Student: The target is a bacterial uracil-DNA glycosylase, possibly just one domain: MVIGPAPLCMFCKHYRGNWICKAFPKGIPEEIVLSATDHREPFAGDRGIRFEPVDERAEDYAQELFGGSEGTR

The starting design is a 76-residue minibinder: SRREAEQAFKEWAVLAVLLSRKSGETSEDEVVRHLKQFLRVIGLDVSDDKLRKIVAKPSASDIKRLAAEVFNEAYN

In silico complex, binder last:
């Protein structure tokens, strides 16, 4: 298993610490923690809550990590 | 907030270091790069040497302690 970049959760308004957030009060899924899945998109069990950046730098990070409008082919 | 960013950094540092050790597939330099990227997102720039010291710590407690020291030194 290869560690990847820091997950979006680390820079999210909904993060509550200890790998828990508003979307996942019982624990953030491994796929999101390892940055294998872009939680700007719906994820099963997220209670309709997605990544919300704490500031512009966090938003820029999400675009750098998973792409923005240019990510569509 | 600073307090939330520090907590997140400590938690990420523990995960990244310990997980890289278990896998054996992630180099020390790669872990250092991930830590540096994290700090850059929150507006901090920390030397590779300081981050390597975090990566070398033997336990989660030691990693958290040094990560907090490095974070607060850079923030000030």
């Amino acid at each position: 298993m290869v560690i990847g970049p820091a997950p979006l959760c680390m820079f999210c308004k909904h993060y509550r610490g200890n790998w828990i957030c508003k979307a996942f009060p019982k624990g953030i899924p491994e796929e999101i923690v390892l940055s294998a899945t872009d939680h700007r998109e719906p994820f099963a069990g997220d209670r309709g809550i997605r990544f919300e950046p704490v500031d512009e730098r966090a938003e820029d990070y999400a675009q750098e990590l998973f792409g923005g409008s240019e990510g569509t082919r | 907030s600073r307090r939330e960013a520090e907590q997140a950094f400590k938690e990420w540092a523990v995960l990244a270091v310990l997980l890289s050790r278990k896998s054996g597939e992630t180099s020390e330099d790669e872990v250092v790069r991930h830590l540096k990227q994290f700090l850059r997102v929150i507006g901090l720039d920390v030397s590779d040497d300081k981050l390597r010291k975090i990566v070398a710590k033997p336990s989660a407690s030691d990693i958290k302690r040094l990560a907090a020291e490095v974070f607060n030194e850079a923030y000030n």

Where do they meet?

Tutor: Structures and outcomes alike are computed here, with no experiment to confirm them. The binder's first helix lies against target loops spanning Met1 to Pro7 and Tyr15 to Trp19. Its second helix also touches that N-terminal stretch and reaches the target's helical Met10, Phe11, Arg57 and Tyr61. The site is largely nonpolar, with backbone groups available for hydrogen bonds.

Student: What do the binder mutations Thr26Val and Phe38Leu do in round 1?

Tutor: Thr26, in a loop, touches target Ile3 and hydrogen-bonds to its backbone. Phe38, on helix 2, rests against target Ala6, Met10 and Phe11. The pair ranks far worse than the start, with no reliable binding pose. Losing a hydroxyl or a broad aromatic face could be responsible.

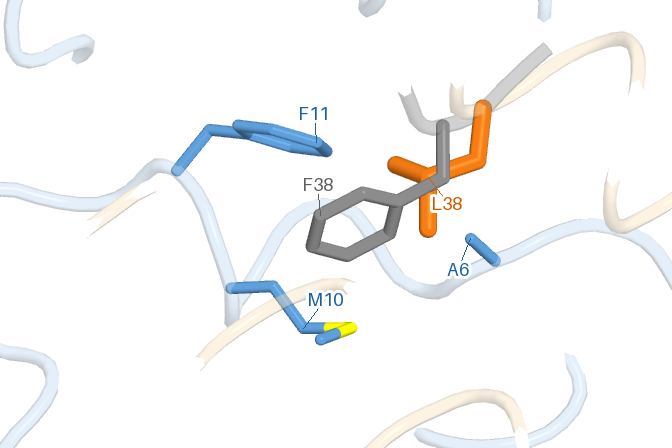
Phe38Leu beside target Ala6, Met10 and Phe11, with the old side chain gray, the new one orange and target residues blue. Throughout, dashed lines are the polar contacts of just the one model drawn; the text follows the consensus of the predictions, so the two can differ.

Student: Round 2 brings Trp12Tyr and Asp45Lys. What happens?

Tutor: Trp12, on helix 1, lies along target Ile3 to Pro7, while loop residue Asp45 has no steady contact. The pair is predicted to improve binding and is carried forward. Tyr12 keeps most of the packing and hydrogen-bonds to the backbone of target Gly4 and Ala6. Binder Gln37 gains a hydrogen bond to target Glu64, although binder Glu25 and Thr26 lose theirs to the target backbone. Lys45 makes no steady contact, so tyrosine's fit to the loop is the likelier explanation, though it is not isolated.

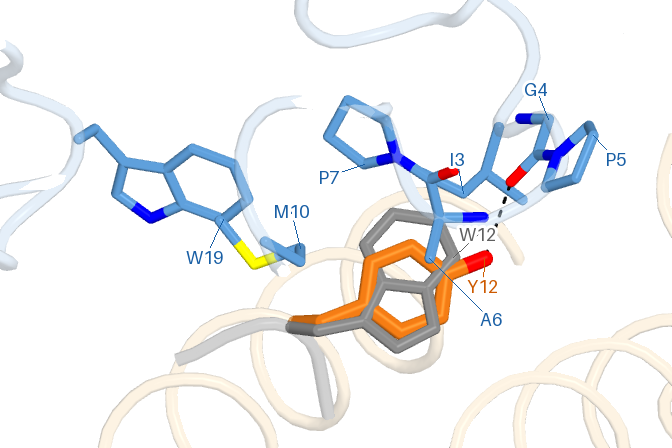
Trp12Tyr beside target Ile3 to Pro7.

Student: And Glu11Pro with Phe38Gln in round 3?

Tutor: Glu11, on helix 1, hydrogen-bonds to the target's Tyr15 and Asn18 backbone and touches its Gly17 and Trp19. Phe38 covers the nonpolar patch around target Met10. The predicted effect is strongly negative, and the binder cannot be placed with confidence. Proline may disturb the helix, and glutamine may be too polar for the patch.

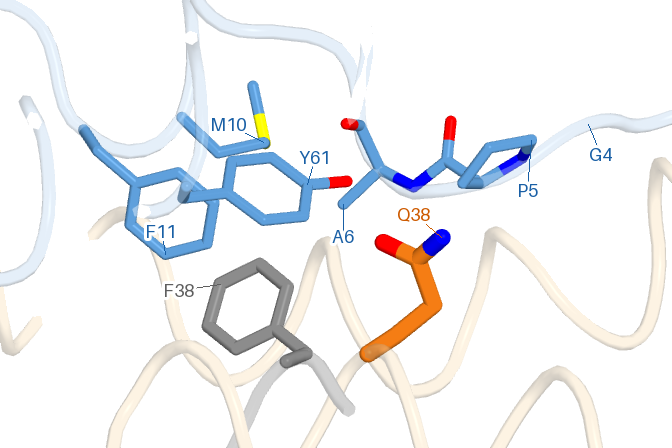
Phe38Gln, laid onto the earlier pose, near target Ala6, Met10 and Phe11.

Student: How about round 4, with Glu11Asp, Leu15Tyr, Phe38Tyr and Arg40Tyr?

Tutor: Glu11 and Phe38 sit as before. Leu15, on helix 1, touches target Ile3 and Trp19, and Arg40, on helix 2, grazes target Arg57 and Glu64. This ranks worse than the best design so far. Asp11 keeps both hydrogen bonds, Tyr38 keeps its patch, and the Tyr40 backbone bonds to target Arg57. The binder's new Tyr15 trades target Ile3 for Val33. Binder Tyr12 loses packing against target Ile3 and Pro5 and its bond to Ala6, suggesting a looser hold on that loop.

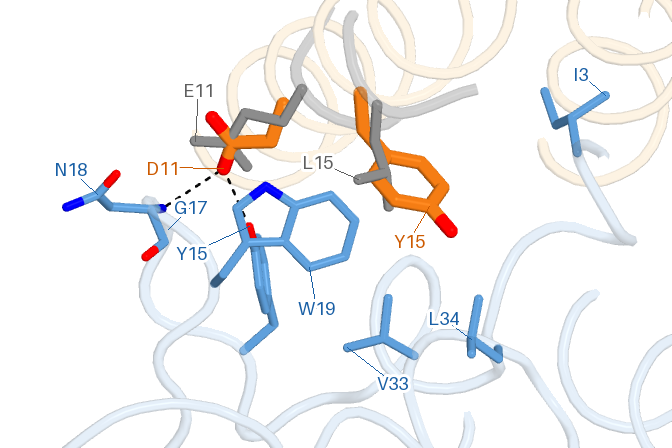
Glu11Asp and Leu15Tyr near target Ile3, Tyr15, Trp19 and Val33.

Student: What comes of Tyr12Leu and Phe38Glu in round 5?

Tutor: Tyr12 holds the target's N-terminal loop, and Phe38 the neighboring patch. Replacing both is predicted to be very damaging, and no convincing complex emerges. Leucine's side chain cannot form hydrogen bonds, and burying glutamate's charge is probably costly.

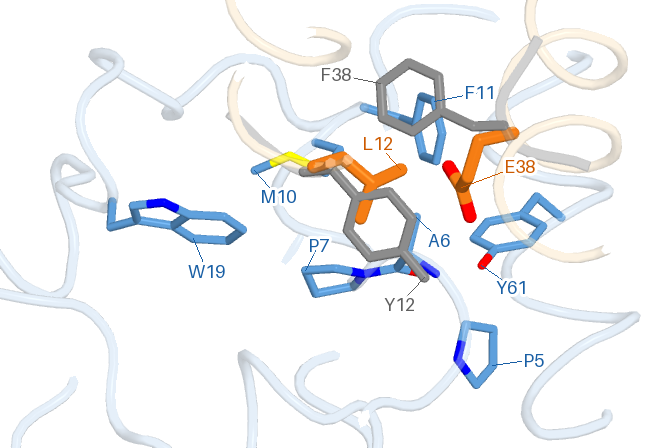
Tyr12Leu and Phe38Glu, laid onto the earlier pose, near target Pro5 to Pro7, Met10 and Phe11.

Student: Round 6 pairs Ala16Ile with Phe38Tyr. How does it fare?

Tutor: Ala16, on helix 1, touches target Ile3, and Phe38 meets target Ala6, Met10 and Phe11. The mutations are predicted to impair binding. Both new residues keep those partners, but binder Tyr12 and Leu15 lose target Ile3, and Tyr12 also loses its bond to target Gly4. The added bulk may displace these neighbors.

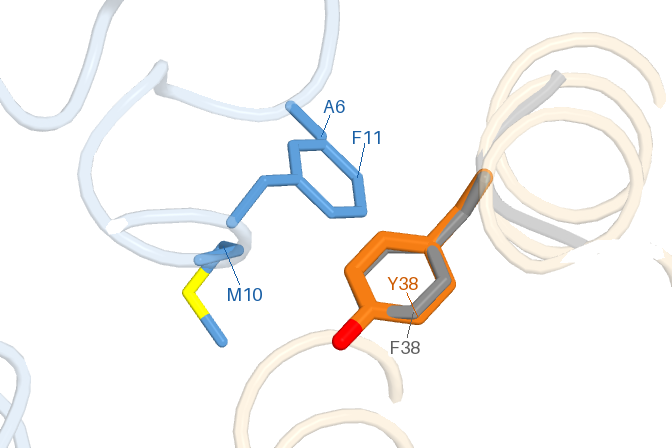
Phe38Tyr beside target Ala6, Met10 and Phe11.

Student: What of Tyr12Leu with His34Leu in round 7?

Tutor: His34, on helix 2, lies against target Gly4 and Pro5, in the loop that Tyr12 also holds. The variant ranks far worse, and its pose is uncertain. Two leucines probably match this exposed backbone less well than two polar rings.

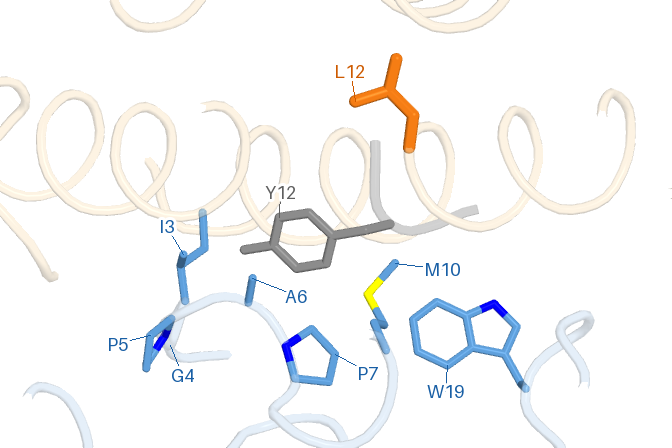
Tyr12Leu beside target Ile3 to Pro7.

Student: And round 8, with Ala8Val, Glu11Ala, Leu19Phe and Ser23Ala?

Tutor: All lie on helix 1. Ala8 grazes target Met10 and Tyr15, Glu11 bonds to target Tyr15 and Asn18, Leu19 meets target Met1 and Ile3, and Ser23 brushes that same Met1. The predicted effect is strongly negative, leaving no dependable pose. Losing the glutamate's hydrogen bonds is one plausible cause, and crowding by larger side chains another.

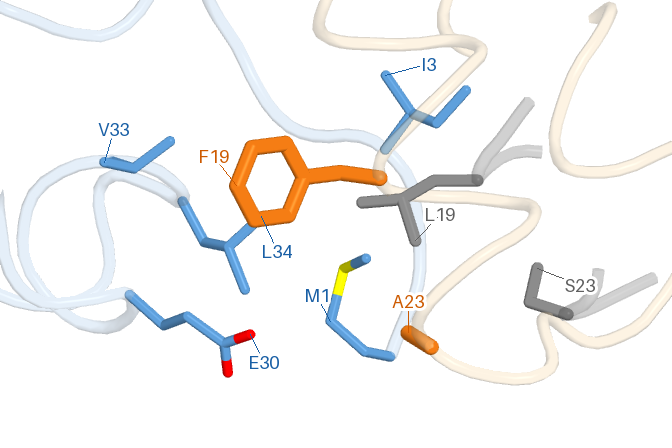
Leu19Phe and Ser23Ala near target Met1, Ile3, Val33 and Leu34.

Student: Round 9 combines Glu11Leu, Tyr12Phe, Phe38Glu and Val41Phe. What follows?

Tutor: The first three positions hold the two target loops and the nonpolar patch, while Val41, on helix 2, touches target Phe11, Arg57 and Tyr61. The set is predicted to impair binding severely, and the new contacts are uncertain. It removes hydrogen-bonding groups while adding charge and bulk, any of which could matter.

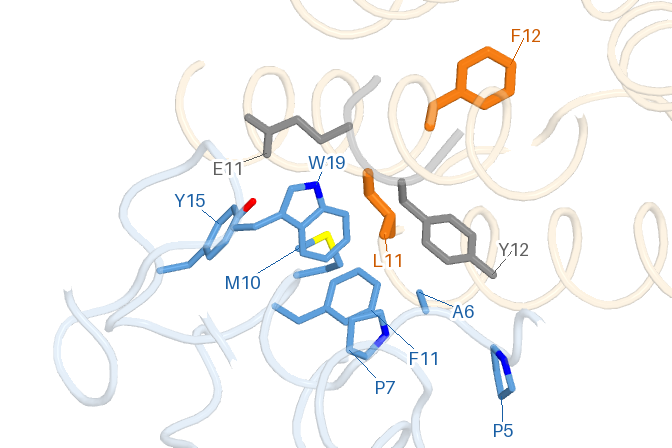
Tyr12Phe and Glu11Leu, laid onto the earlier pose, near target Ala6, Tyr15 and Trp19.

Student: What about Arg2Ala, Glu25Lys, Ile42Val and Leu66Glu in round 10?

Tutor: Loop residue Glu25 touches target Val2, and Ile42, on helix 2, touches target Phe11. Arg2 and Leu66 have no steady target partner. The combination is predicted to be advantageous, and all four are kept. Lys25 and Val42 retain the same partners, Ala2 and Glu66 gain none, and binder Ala8 settles against target Met10. Such small shifts do not clearly explain the gain.

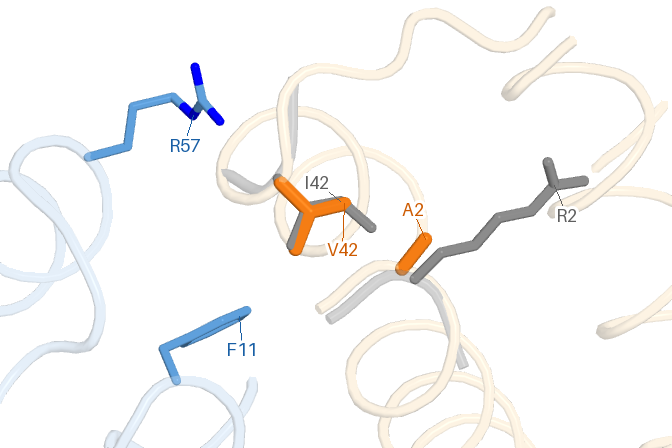
Ile42Val and Arg2Ala, with target Phe11 and Arg57.

Student: How do Arg40Lys and Gly43Gln do in round 11?

Tutor: Arg40 now forms a salt bridge with target Glu64, and loop residue Gly43 just reaches target Arg57. The pair ranks worse. Gln43 touches and hydrogen-bonds to that arginine, but Lys40 has no steady contact, and binder Gln37 loses its bond to target Glu64. Losing both links to that glutamate may outweigh the new bond.

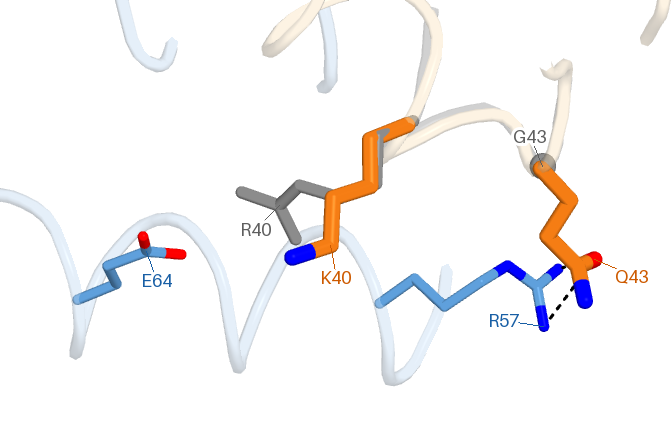
Gly43Gln and Arg40Lys near target Arg57 and Glu64.

Student: And Glu6Lys with Gln37Thr in round 12?

Tutor: Glu6, on helix 1, has no steady contact. Gln37, on helix 2, touches target Tyr61 and bonds to target Glu64. The predicted effect is positive, making this the best design so far. Thr37 keeps the packing without the hydrogen bond, Lys6 finds no partner, and binder Ala8 loses its packing against target Met10. The contacts leave this improvement unexplained.

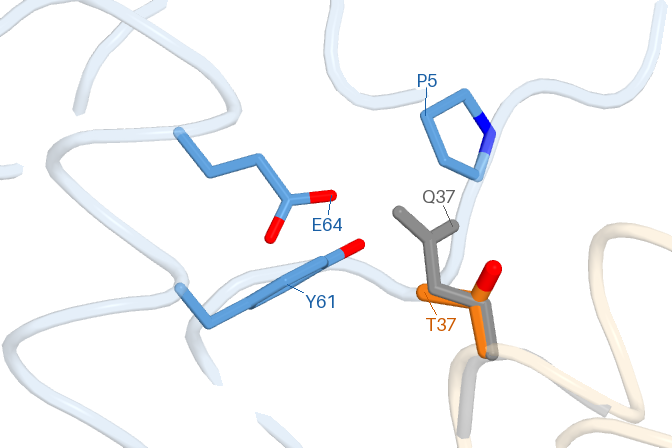
Gln37Thr near target Pro5, Tyr61 and Glu64.

Student: Round 13 has Ala16Glu and Phe38Tyr. What is the result?

Tutor: Ala16 rests against target Ile3, and Phe38 on its usual patch. The change is predicted to be highly damaging. Tyr38 keeps the patch, and Glu16 bonds to the backbone of target Gly4, but binder Glu11 loses target Tyr15, Gly17 and Trp19. Accommodating the larger residues may pull helix 1 away from that loop.

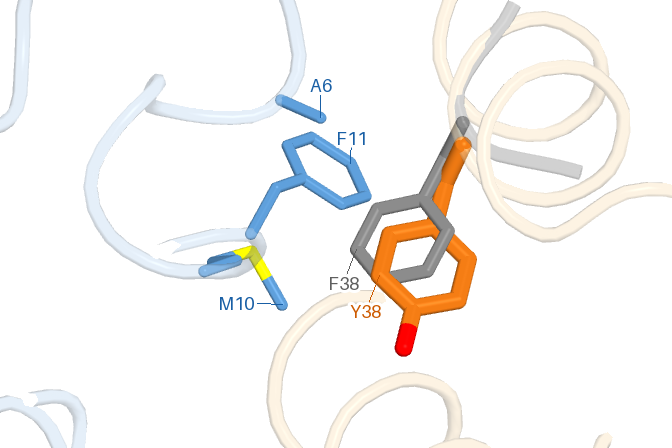
Phe38Tyr with target Ala6, Met10 and Phe11.

Student: What do Lys64Ser and Glu73Asp do in round 14?

Tutor: Both positions are on helix 4, without steady target contacts. The mutations are predicted to be tolerated, ranking about the same, and are not kept. Neither new residue engages the target, which probably explains why.

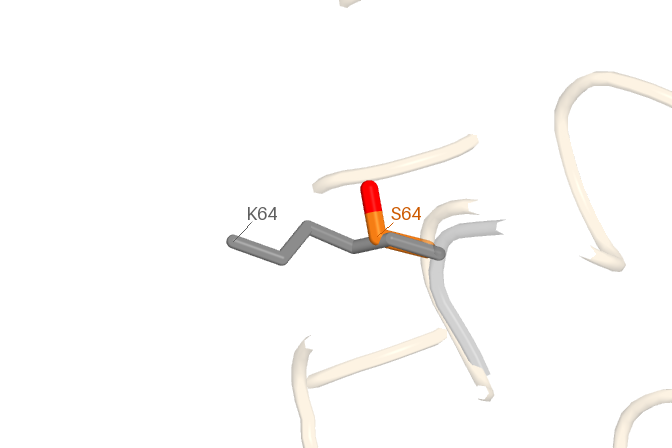
Lys64Ser, with no target residue close enough to draw.

Student: And Ala8Phe with Tyr12Pro in round 15?

Tutor: Ala8 lightly touches target Met10 and Tyr15, while Tyr12 bonds to target Gly4 and Ala6. This ranks far worse, with no trustworthy pose. Proline removes the ring and hydroxyl and may kink the helix, and phenylalanine may not fit.

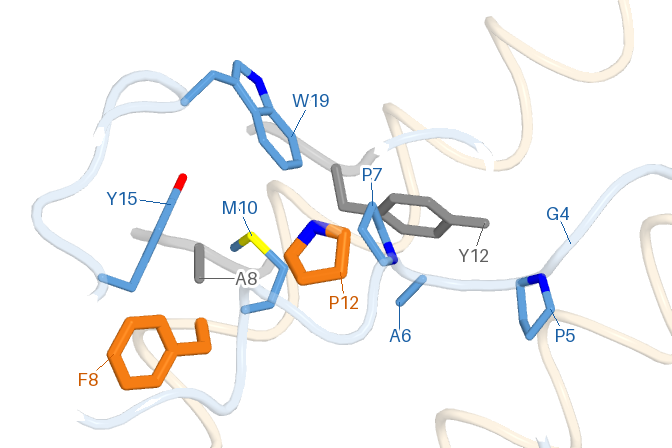
Tyr12Pro and Ala8Phe near target Gly4 to Pro7, Met10 and Tyr15.

Student: How about Glu11Leu and Leu19Phe in round 16?

Tutor: Glu11 bonds to target Tyr15 and Asn18, and Leu19 lies against target Met1 and Ile3. The pair is predicted to impair binding greatly, and the binder's placement is unresolved. As in round 8, lost hydrogen bonds or added bulk could be the cause.

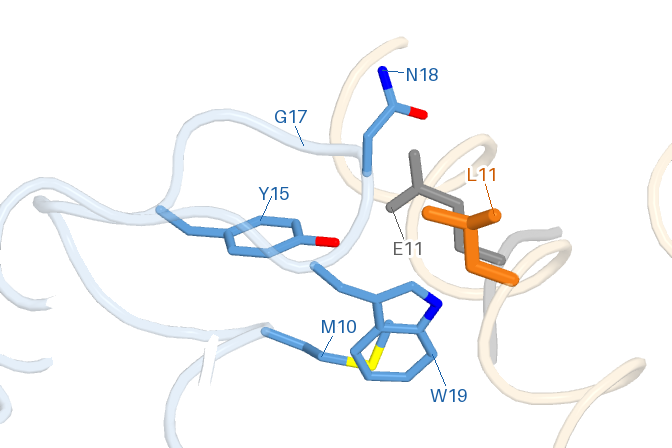
Glu11Leu near target Tyr15, Gly17, Asn18 and Trp19.

Student: What happens with Tyr12Glu and Val41Gln in round 17?

Tutor: Tyr12 lines the target's N-terminal loop, and Val41 touches target Phe11 and Tyr61. The predicted effect is sharply negative, with no reliable complex. Both replacements are flexible and polar, probably a poor match for these prolines and aromatic rings.

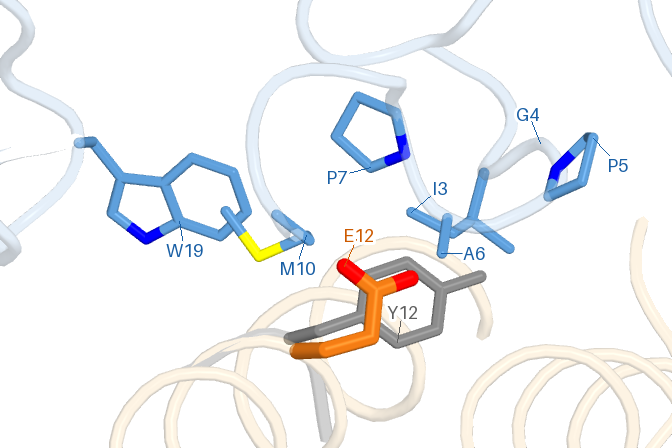
Tyr12Glu, laid onto the earlier pose, beside target Ile3 to Pro7.

Student: Which design is best overall?

Tutor: The one from round 12, which ranks far better than the start and has a confidently predicted interface. It carries Arg2Ala, Glu6Lys, Trp12Tyr, Glu25Lys, Gln37Thr, Ile42Val, Asp45Lys and Leu66Glu: SAREAKQAFKEYAVLAVLLSRKSGKTSEDEVVRHLKTFLRVVGLKVSDDKLRKIVAKPSASDIKREAAEVFNEAYN

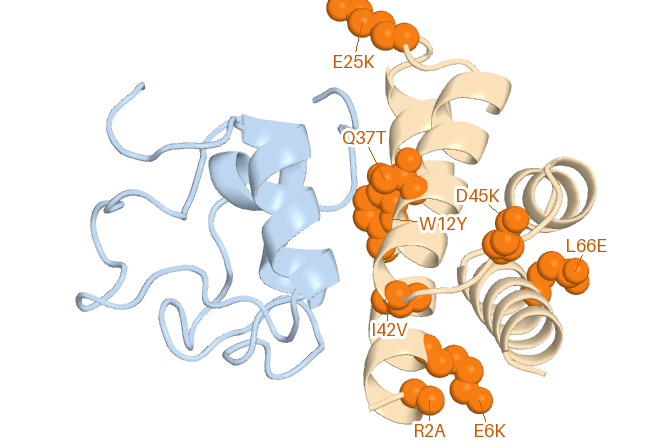
The whole final complex, with the target pale blue, the binder pale orange and side chains that differ from the start as orange spheres.

Student: So what does this target want from a binder?

Tutor: Every round combines mutations, so individual preferences are inferences. The predictions favor tyrosine at binder position 12, covering the target's N-terminal loop and bonding to its backbone. They favor a hydrogen-bonding carboxylate at 11, facing target Tyr15 and Asn18, and phenylalanine at 38, against target Ala6, Met10 and Phe11.

Around that core, they favor binder Leu15, a small Ala16 and Leu19 over target Ile3, and binder His34 beside target Gly4 and Pro5. Compact side chains at binder positions 37, 41 and 42 suit the surface formed by target Phe11 and Tyr61, and binder Arg40 pairs with target Glu64. The predictions disfavor designs with proline in helix 1, polar or charged groups at 38, extra bulk near target Ile3, or side chains at 11 and 12 that cannot hydrogen-bond.